# Fitting a nanobody to a cupin barrel

How can a binder grip a surface where acidic side chains lie among aromatic and aliphatic ones? Covering the greasy groups releases water favorably, but covering a carboxylate is costly unless it gains a polar partner. That was the problem posed by this site on the Cupin 2 conserved barrel domain protein from Thermovirga.

Target sequence: MKKGNFYLMPEGEKGQEIIEKLLENQAMWIERITSFGSKTPEGVWYDQDTDEWVLLVKGRAQLEFEDGFLLDLNEGDWVFIPAGERHRVTYTSFDPSCLWLAIHMKKPGERP

Starting nanobody: QVQLQESGGGLVQAGGSLRLSCAASGNVSIIRTTGWYRQAPGKERELVASITSLDYRLYADSVKGRFTISRDNAKNTVYLQMNSLKPEDTAVYYCAASREYLLFESVSNPEAWDYWGQGTQVTVSS

In silico complex, binder last:
């Protein structure tokens, strides 16, 4: 049995991020991300082989997608980002720091 | 302790391809992020691409769509497939590794990387 409290956040310095793997199996993994005002470096993009479902539990953030679309996230908002969809985090709040729940679904090679 | 060894550099014509390898040895189980930096003459070392042990990938805007980072866990090796090479890609390419997951600003901070390779030269002629 594994248990925890999602709101018991680790401490970190401004500009840092802390990623904690909470659960992993052959199909997926779940992580908690704590960001302390950090964001994707300028000129850098994420490009994953996995589908990603991400929830902003605390704080405020903004994502940018490759077509220039900007998505504002407030506390409680979630987004599903399909594999291969390039994105980056252009803003995360520091006061309060951001608390993210991310679920990554490993690609089995194709759809059911 | 971890040691990183790059290979696969060389001279190639513009439009060509190269595959860089970064083989890790030693206590490799502690590595959470592996990445590639490059440094052209007279320029600062810049991030090219990185991959976490959970396969979270990121790329510099200058190489997206042309370069692909991948990992082979059985060989403890990270690859950088470089396609459609341009003269501007000419640089020494360095492999780096961190005991931490680097996803945000830390990935561009050289001090966040615990281990560095010696570098391999990539030269793209026009």
């Amino acid at each position: 049995m594994k248990k925890g409290n999602f709101y018991l956040m680790p401490e970190g310095e401004k500009g840092q991020e802390i990623i904690e793997k909470l659960l992993e199996n052959q199909a997926m993994w779940i992580e908690r991300i704590t960001s302390f005002g950090s964001k994707t470096p300028e000129g850098v993009w994420y490009d994953q082989d996995t589908d990603e479902w991400v929830l902003l539990v605390k704080g405020r953030a903004q994502l940018e997608f490759e077509d220039g679309f900007l998505l504002d996230l407030n506390e409680g908002d979630w987004v599903f980002i399909p594999a291969g969809e390039r994105h980056r985090v252009t803003y995360t709040s520091f006061d309060p720091s951001c608390l993210w729940l991310a679920i990554h679904m490993k690609k089995p090679g194709e759809r059911p | 302790q971890v040691q990183l060894q790059e290979s696969g550099g060389g001279l190639v014509q513009a439009g060509g391809s190269l595959r860089l390898s970064c083989a890790a040895s030693g206590n490799v189980s502690i590595i959470r992020t592996t990445g590639w930096y490059r440094q052209a003459p007279g320029k600062e070392r810049e991030l090219v691409a990185s991959i976490t042990s959970l396969d979270y990938r990121l790329y510099a805007d200058s190489v997206k769509g042309r370069f692909t980072i991948s990992r082979d866990n059985a060989k403890n090796t990270v690859y950088l497939q470089m396609n459609s090479l341009k003269p501007e890609d000419t640089a020494v390419y360095y492999c780096a590794a961190s005991r931490e997951y680097l996803l945000f600003e830390s990935v561009s901070n050289p001090e966040a990387w615990d281990y560095w390779g010696q570098g391999t030269q990539v030269t793209v002629s026009s």

Every structure and binding effect here was inferred by computation, not measured. Numbering ran sequentially along each chain, without an antibody scheme. Each variant was made from the best design so far, the parent. Substitutions were always in the binder, and the partners they touched belonged to the target.

## Ser106Gly

Ser106, in the binder's CDR3 loop, hydrogen-bonded to the target's Glu17. Replacing it with glycine was expected to lower affinity sharply. No reliable complex emerged, perhaps because glycine removed the hydroxyl and loosened the loop.

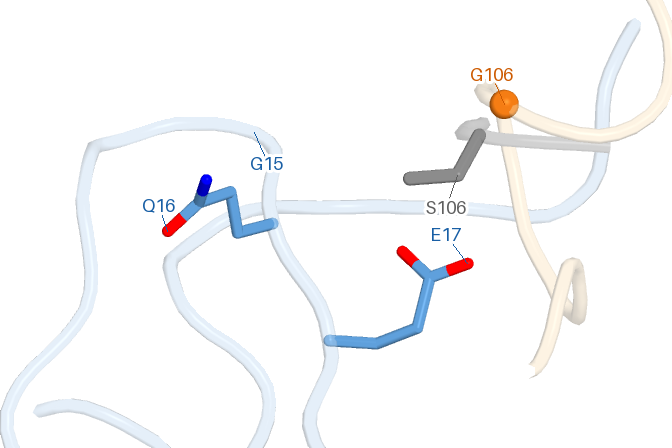
Ser106Gly, with the old side chain in gray, the new residue in orange, and target Gly15, Gln16 and Glu17 in blue. Throughout, dashed lines are the polar contacts of just the one model drawn; the text follows the consensus of the predictions, so the two can differ.

## Asp55Thr

Asp55, in CDR2, only grazed the target's Gln48. The binder with Asp55Thr was predicted to underperform the parent badly, and its placement became uncertain. So faint a contact could not explain this; possibly the branched threonine strained the local backbone.

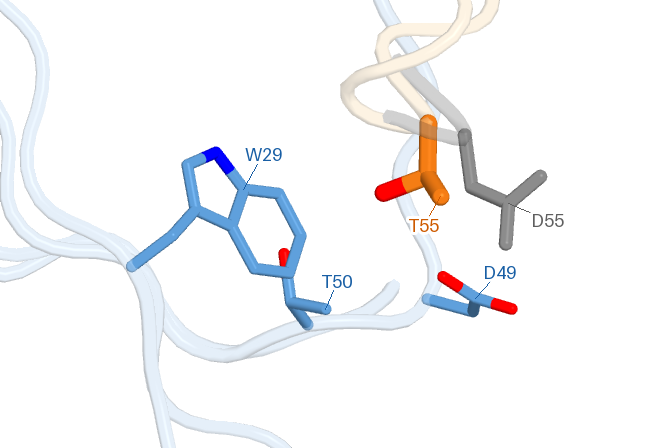
Asp55Thr beside target Trp29, Asp49 and Thr50.

## Ser106Ala

Back at Ser106, the partner of target Glu17, came alanine. With it in place, predicted binding fell steeply, leaving no trustworthy pose. Alanine lacks glycine's flexibility, so the missing hydroxyl seemed the likelier cause of both losses.

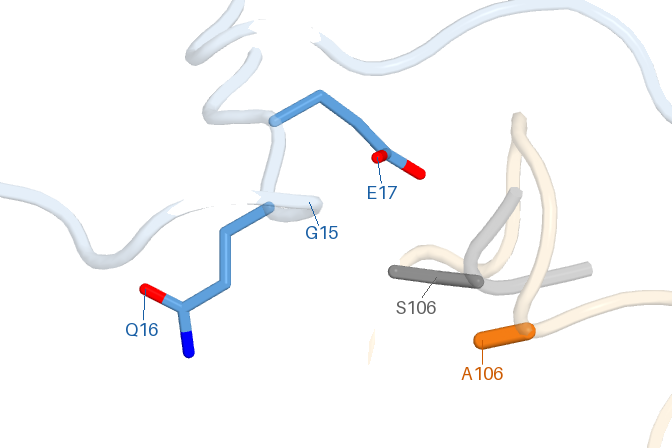
Ser106Ala near target Gly15, Gln16 and Glu17.

## Tyr56Pro + Phe104Leu

Tyr56 in CDR2 lay against target Tyr46, Gln48 and His104. Phe104 in CDR3 made a backbone hydrogen bond to Glu17 and nestled among Ile33, Ser35, Ser38, Lys39, Tyr46 and Val89. When both were replaced, the computed verdict was severe impairment, without a settled complex. Proline may have distorted CDR2, or leucine underfilled the pocket.

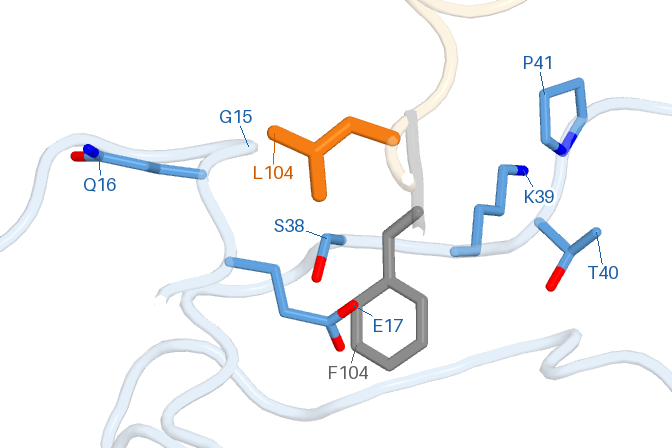
Phe104Leu among target Glu17, Ser38, Lys39 and Pro41.

## Leu102Ile + Ser108Arg

Within CDR3, Leu102 brushed target Glu17 and Ser108 rested on Pro41. For this pair, the direction of predicted binding was sharply downward, and no contacts could be trusted. Arginine may have crowded Pro41, although isoleucine could equally have disturbed the loop.

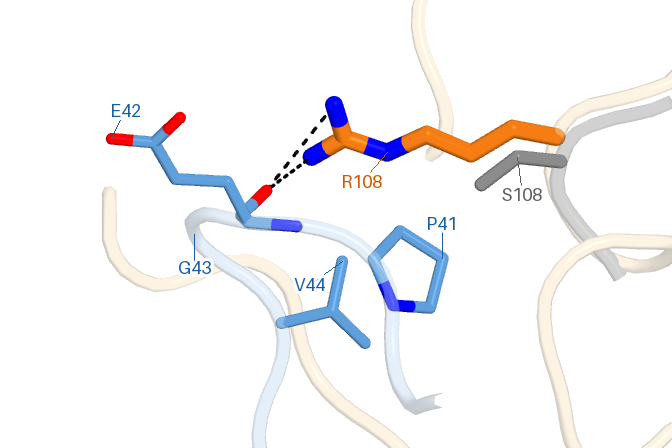
Ser108Arg alongside target Pro41, Glu42, Gly43 and Val44.

## Leu58Gly

Leu58 in CDR2 covered the target's Val44 and Tyr46. Glycine here was expected to weaken affinity greatly. The binder found no convincing position, plausibly because it had lost its hydrophobic hold on that strand.

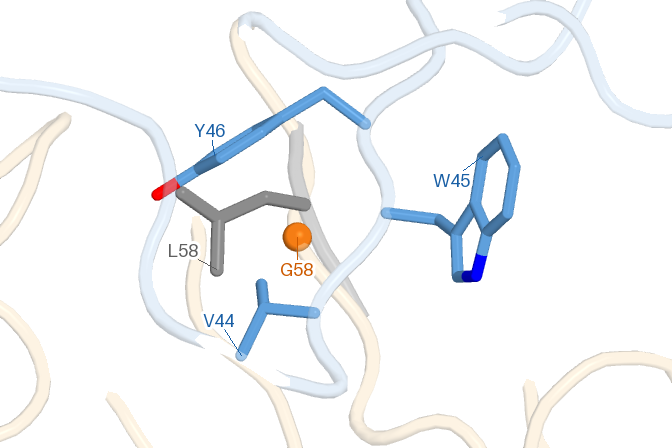
Leu58Gly opposite target Val44, Trp45 and Tyr46.

## Leu54Ala + Leu58Arg

Leu54, also in CDR2, leaned on target Lys21 and Trp29, while Leu58 met Val44 and Tyr46. The double variant trailed far behind the parent in predicted binding and lacked a dependable pose. Shortening one leucine or putting a charge in place of the other could have spoiled nonpolar packing.

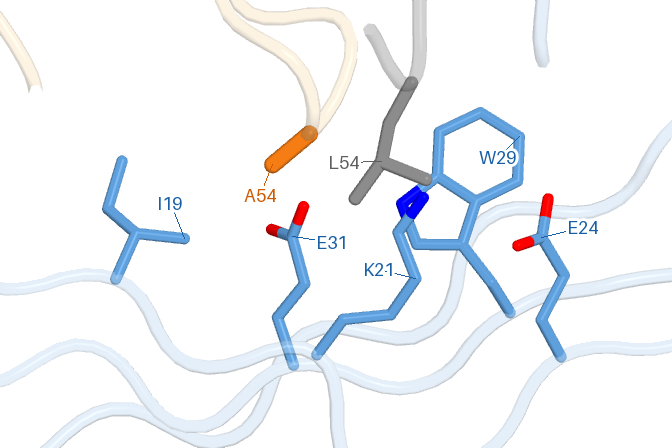
Leu54Ala with target Lys21, Glu24, Trp29 and Glu31.

## Ser108Pro

This time Ser108, the neighbor of target Pro41, changed alone. With proline in place, modelled binding dropped heavily and the interface was unresolved. Proline restricts the backbone and removes its amide hydrogen, which this part of CDR3 may not have tolerated.

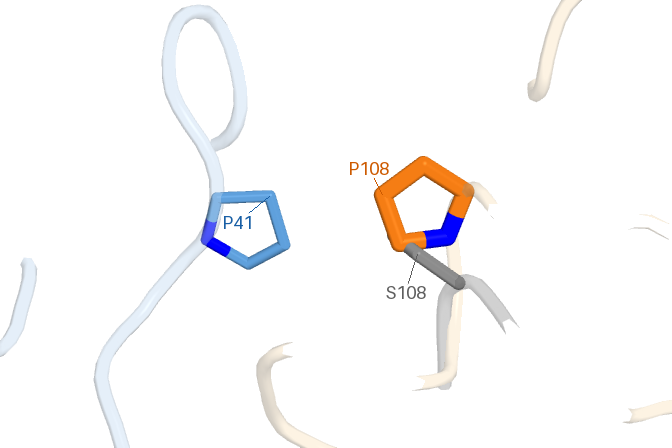
Ser108Pro next to target Pro41.

## Arg57Ser + Ser106Gly

Arg57 in CDR2 formed a salt bridge with target Asp49 and backbone hydrogen bonds with Asp47 and Gln48; Ser106 bonded to Glu17. Once both were exchanged, the prediction was major impairment, with no credible arrangement. Ser106Gly had done such damage alone, so this said little about Arg57Ser.

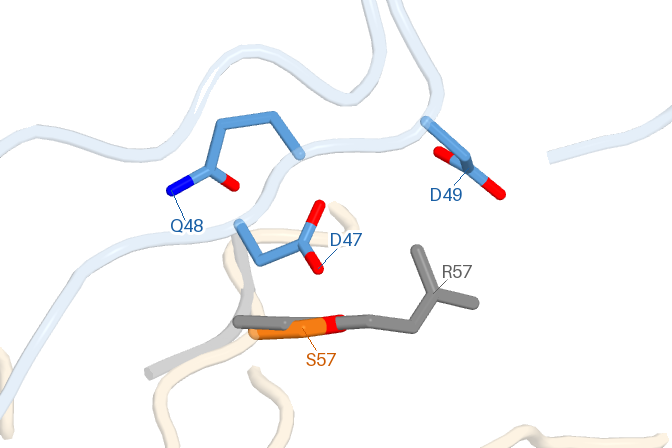
Arg57Ser facing target Asp47, Gln48 and Asp49.

## Arg57Ser + Glu105Lys

Here Arg57, the partner of target Asp49, changed together with CDR3's Glu105, which lay along Ser38 and Lys39 and bonded to the latter backbone to backbone. Predicted affinity headed steeply downward, and docking was uncertain. The lost salt bridge, or repulsion between the new lysine and target Lys39, could have been responsible.

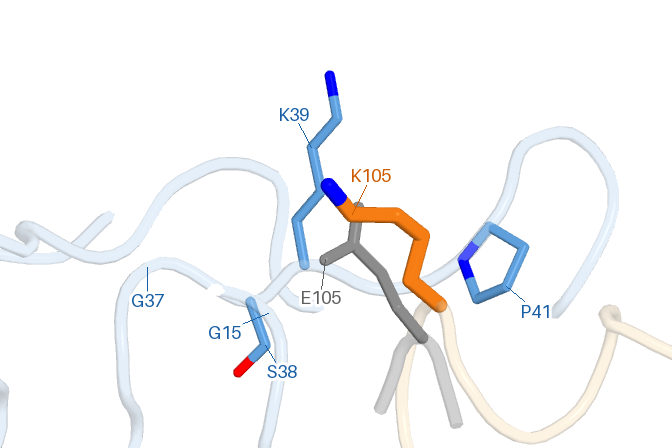
Glu105Lys near target Ser38, Lys39 and Pro41.

## Tyr56Ser + Tyr101Leu

Tyr56 touched target Tyr46, Gln48 and His104, and Tyr101 in CDR3 touched Ile19. These substitutions were expected to cut affinity substantially. No firm pose remained; smaller side chains may have left gaps at either spot.

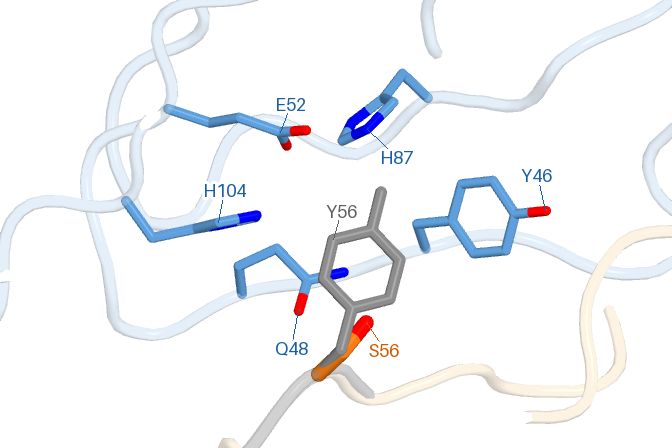
Tyr56Ser laid onto the parent's pose, with target Tyr46, Gln48, Glu52 and His104.

## Thr52Ala + Glu105Arg

Thr52 in CDR2 had no lasting partner, whereas Glu105 adjoined target Ser38 and Lys39. The variant was predicted to bind far less well than the parent and could not be placed securely. A positive charge near Lys39 was again suspect, but Thr52 might have supported the shape of CDR2.

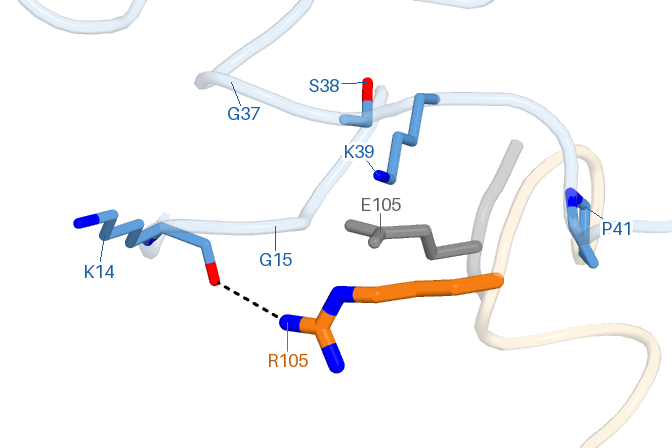
Glu105Arg with target Lys14, Ser38 and Lys39.

## Tyr56Trp + Leu103Phe

Tyr56 sat against target Tyr46, Gln48 and His104; CDR3's Leu103 contacted Ile19 and made backbone hydrogen bonds to Glu17 and Tyr46. With both enlarged, computed binding plunged, and no clear complex formed. Either ring may have been too bulky. The starting design remained the parent.

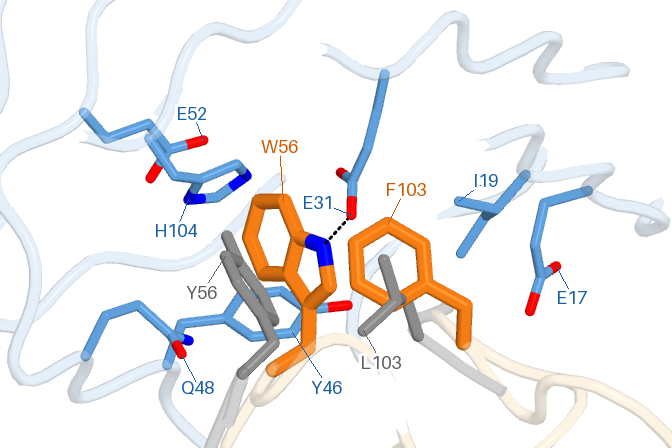
Tyr56Trp + Leu103Phe amid target Glu17, Ile19, Tyr46, Gln48 and His104.

## Arg57Lys + Ser108Ala

Arg57 paired with target Asp49, and Ser108 met Pro41. When lysine and alanine were introduced, the predicted verdict was improvement, and this variant became the parent.

Lys57 kept the salt bridge and both backbone hydrogen bonds, Ala108 still touched Pro41, and the binder's Phe104 lost its contact with target Val89. These contacts did not explain the gain, and neither substitution could be credited alone.

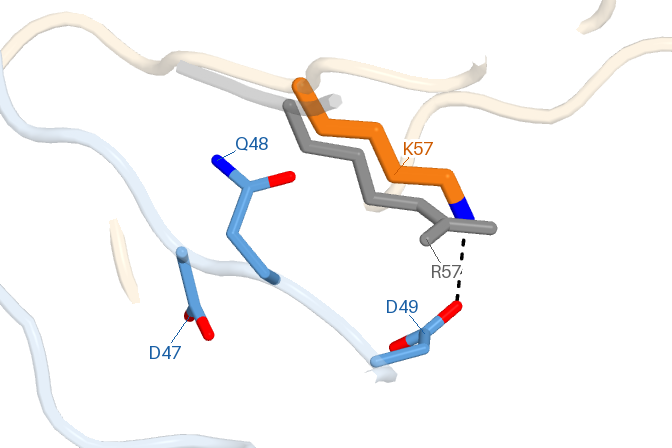
Arg57Lys beside target Asp47, Gln48 and Asp49.

## Tyr56Arg

In the new parent, Tyr56 hydrogen-bonded to target Glu31, Glu52 and His104 and also pressed against Gln48. With arginine there, the direction of predicted binding was upward, and the substitution was carried forward.

Arg56 formed salt bridges with both glutamates and hydrogen bonds with Gln48 and His104. Elsewhere, binder Leu54 reached target Glu31, and binder Phe104 regained Val89. A positive guanidinium probably suited two neighboring carboxylates better than a neutral hydroxyl did. Proline, serine and tryptophan had offered no such charge, though each had come with a second substitution.

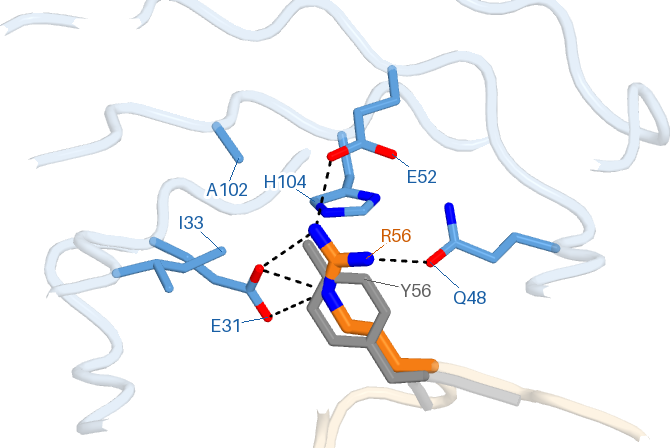
Tyr56Arg among target Glu31, Gln48, Glu52 and His104.

## Asp55Gly

By now Asp55 had no persistent contact with the target. Asp55Gly was expected to raise affinity, and it joined the parent.

Gly55 merely skimmed target Trp29 and Gln48, too little to account for the gain. Removing negative charge was not sufficient either, since threonine had also done that. Perhaps the loop needed a turn geometry that glycine adopts easily, aspartate tolerates and threonine resists.

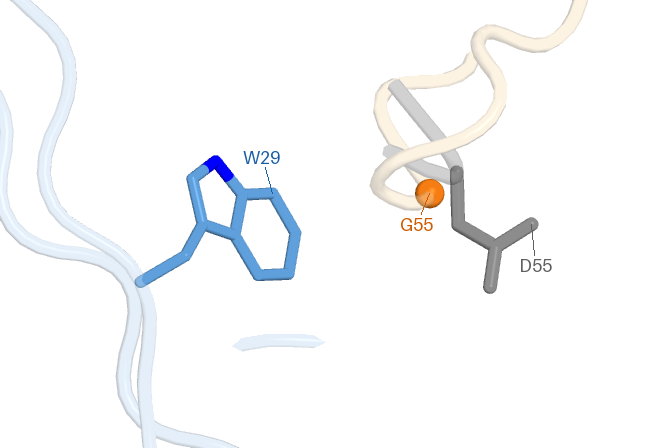
Asp55Gly near target Trp29.

## Lys57Arg + Val107Thr

Lys57 lay against target Asp49 in a salt bridge, with backbone hydrogen bonds to Asp47 and Gln48; Val107 in CDR3 rested on Pro41. The binder with both substitutions was predicted to fall far short of the parent and was set aside.

Arg57 kept the salt bridge and the Asp47 bond but lost the Gln48 bond and the packing against Asp49. Thr107 no longer held Pro41, although binder Leu103 gained target Ile33. A hydroxyl replacing a methyl may have suited the proline ring poorly, but arginine's share of the loss could not be separated.

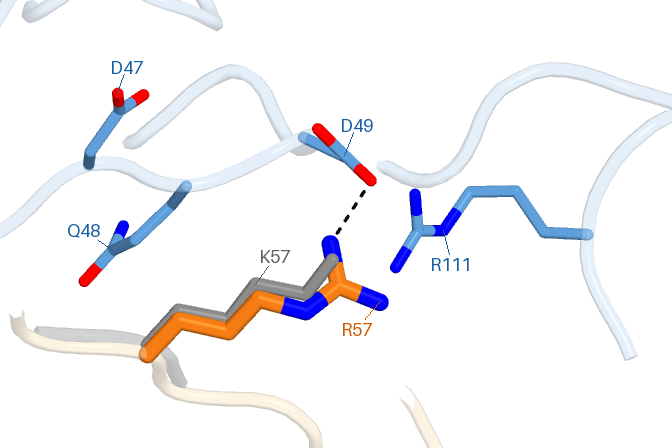
Lys57Arg with target Asp47, Gln48, Asp49 and Arg111.

## Tyr101Phe + Leu103Ile

Tyr101 and Leu103 both touched target Ile19, and Leu103 also lay on Tyr46. With phenylalanine and isoleucine in place, predicted binding stayed about level, so the parent was retained.

Both still reached Ile19. Ile103 kept the backbone bonds to Glu17 and Tyr46 while shifting its packing from Tyr46 to Ile33, and binder Arg56 lost its packing against target Glu31 and His104. The tyrosine hydroxyl appeared dispensable, unless opposing effects had cancelled.

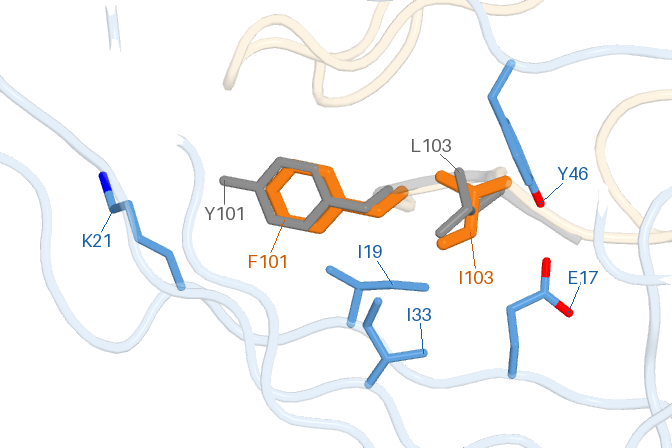
Tyr101Phe + Leu103Ile around target Glu17, Ile19, Ile33 and Tyr46.

## What the predictions favored

The best design carried Asp55Gly + Tyr56Arg + Arg57Lys + Ser108Ala and was predicted to bind far better than the starting nanobody.

Final sequence: QVQLQESGGGLVQAGGSLRLSCAASGNVSIIRTTGWYRQAPGKERELVASITSLGRKLYADSVKGRFTISRDNAKNTVYLQMNSLKPEDTAVYYCAASREYLLFESVANPEAWDYWGQGTQVTVSS

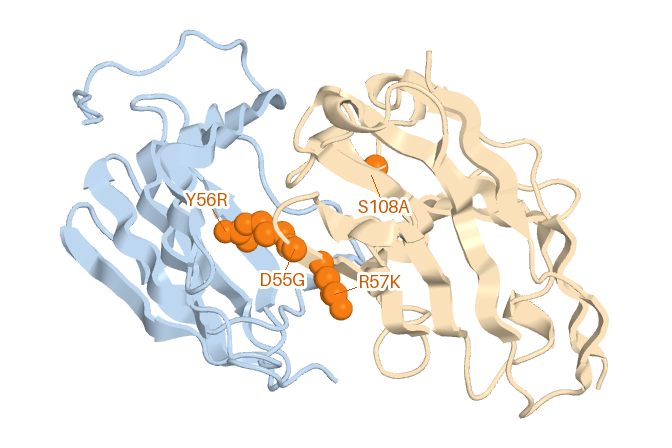
The final complex, with the target pale blue, the binder pale orange, and side chains differing from the start as orange spheres.

In CDR2, the predictions favored positive charges facing the target's acids: Arg56 for Glu31 and Glu52, and Lys57 for Asp49. They preferred glycine at binder position 55, flanked by hydrophobic contacts from Leu54 to target Trp29 and from Leu58 to target Val44 and Tyr46. The binder's Tyr59, Asp61 and Lys64 extended the interface around target Trp45, but were never varied.

In CDR3, the favored designs kept Phe104 in its pocket, the Ser106 hydroxyl at target Glu17, and compact nonpolar residues at 107 and 108 against target Pro41. An aromatic at 101 and an aliphatic at 103 covered target Ile19, with some latitude.

The clearest things to avoid in the binder were threonine at 55, glycine at 58, loss of the hydroxyl at 106 and proline at 108. Paired substitutions also warned, less conclusively, against shrinking 54 or 104, neutralizing 57, a positive charge at 105 and a polar side chain at 107.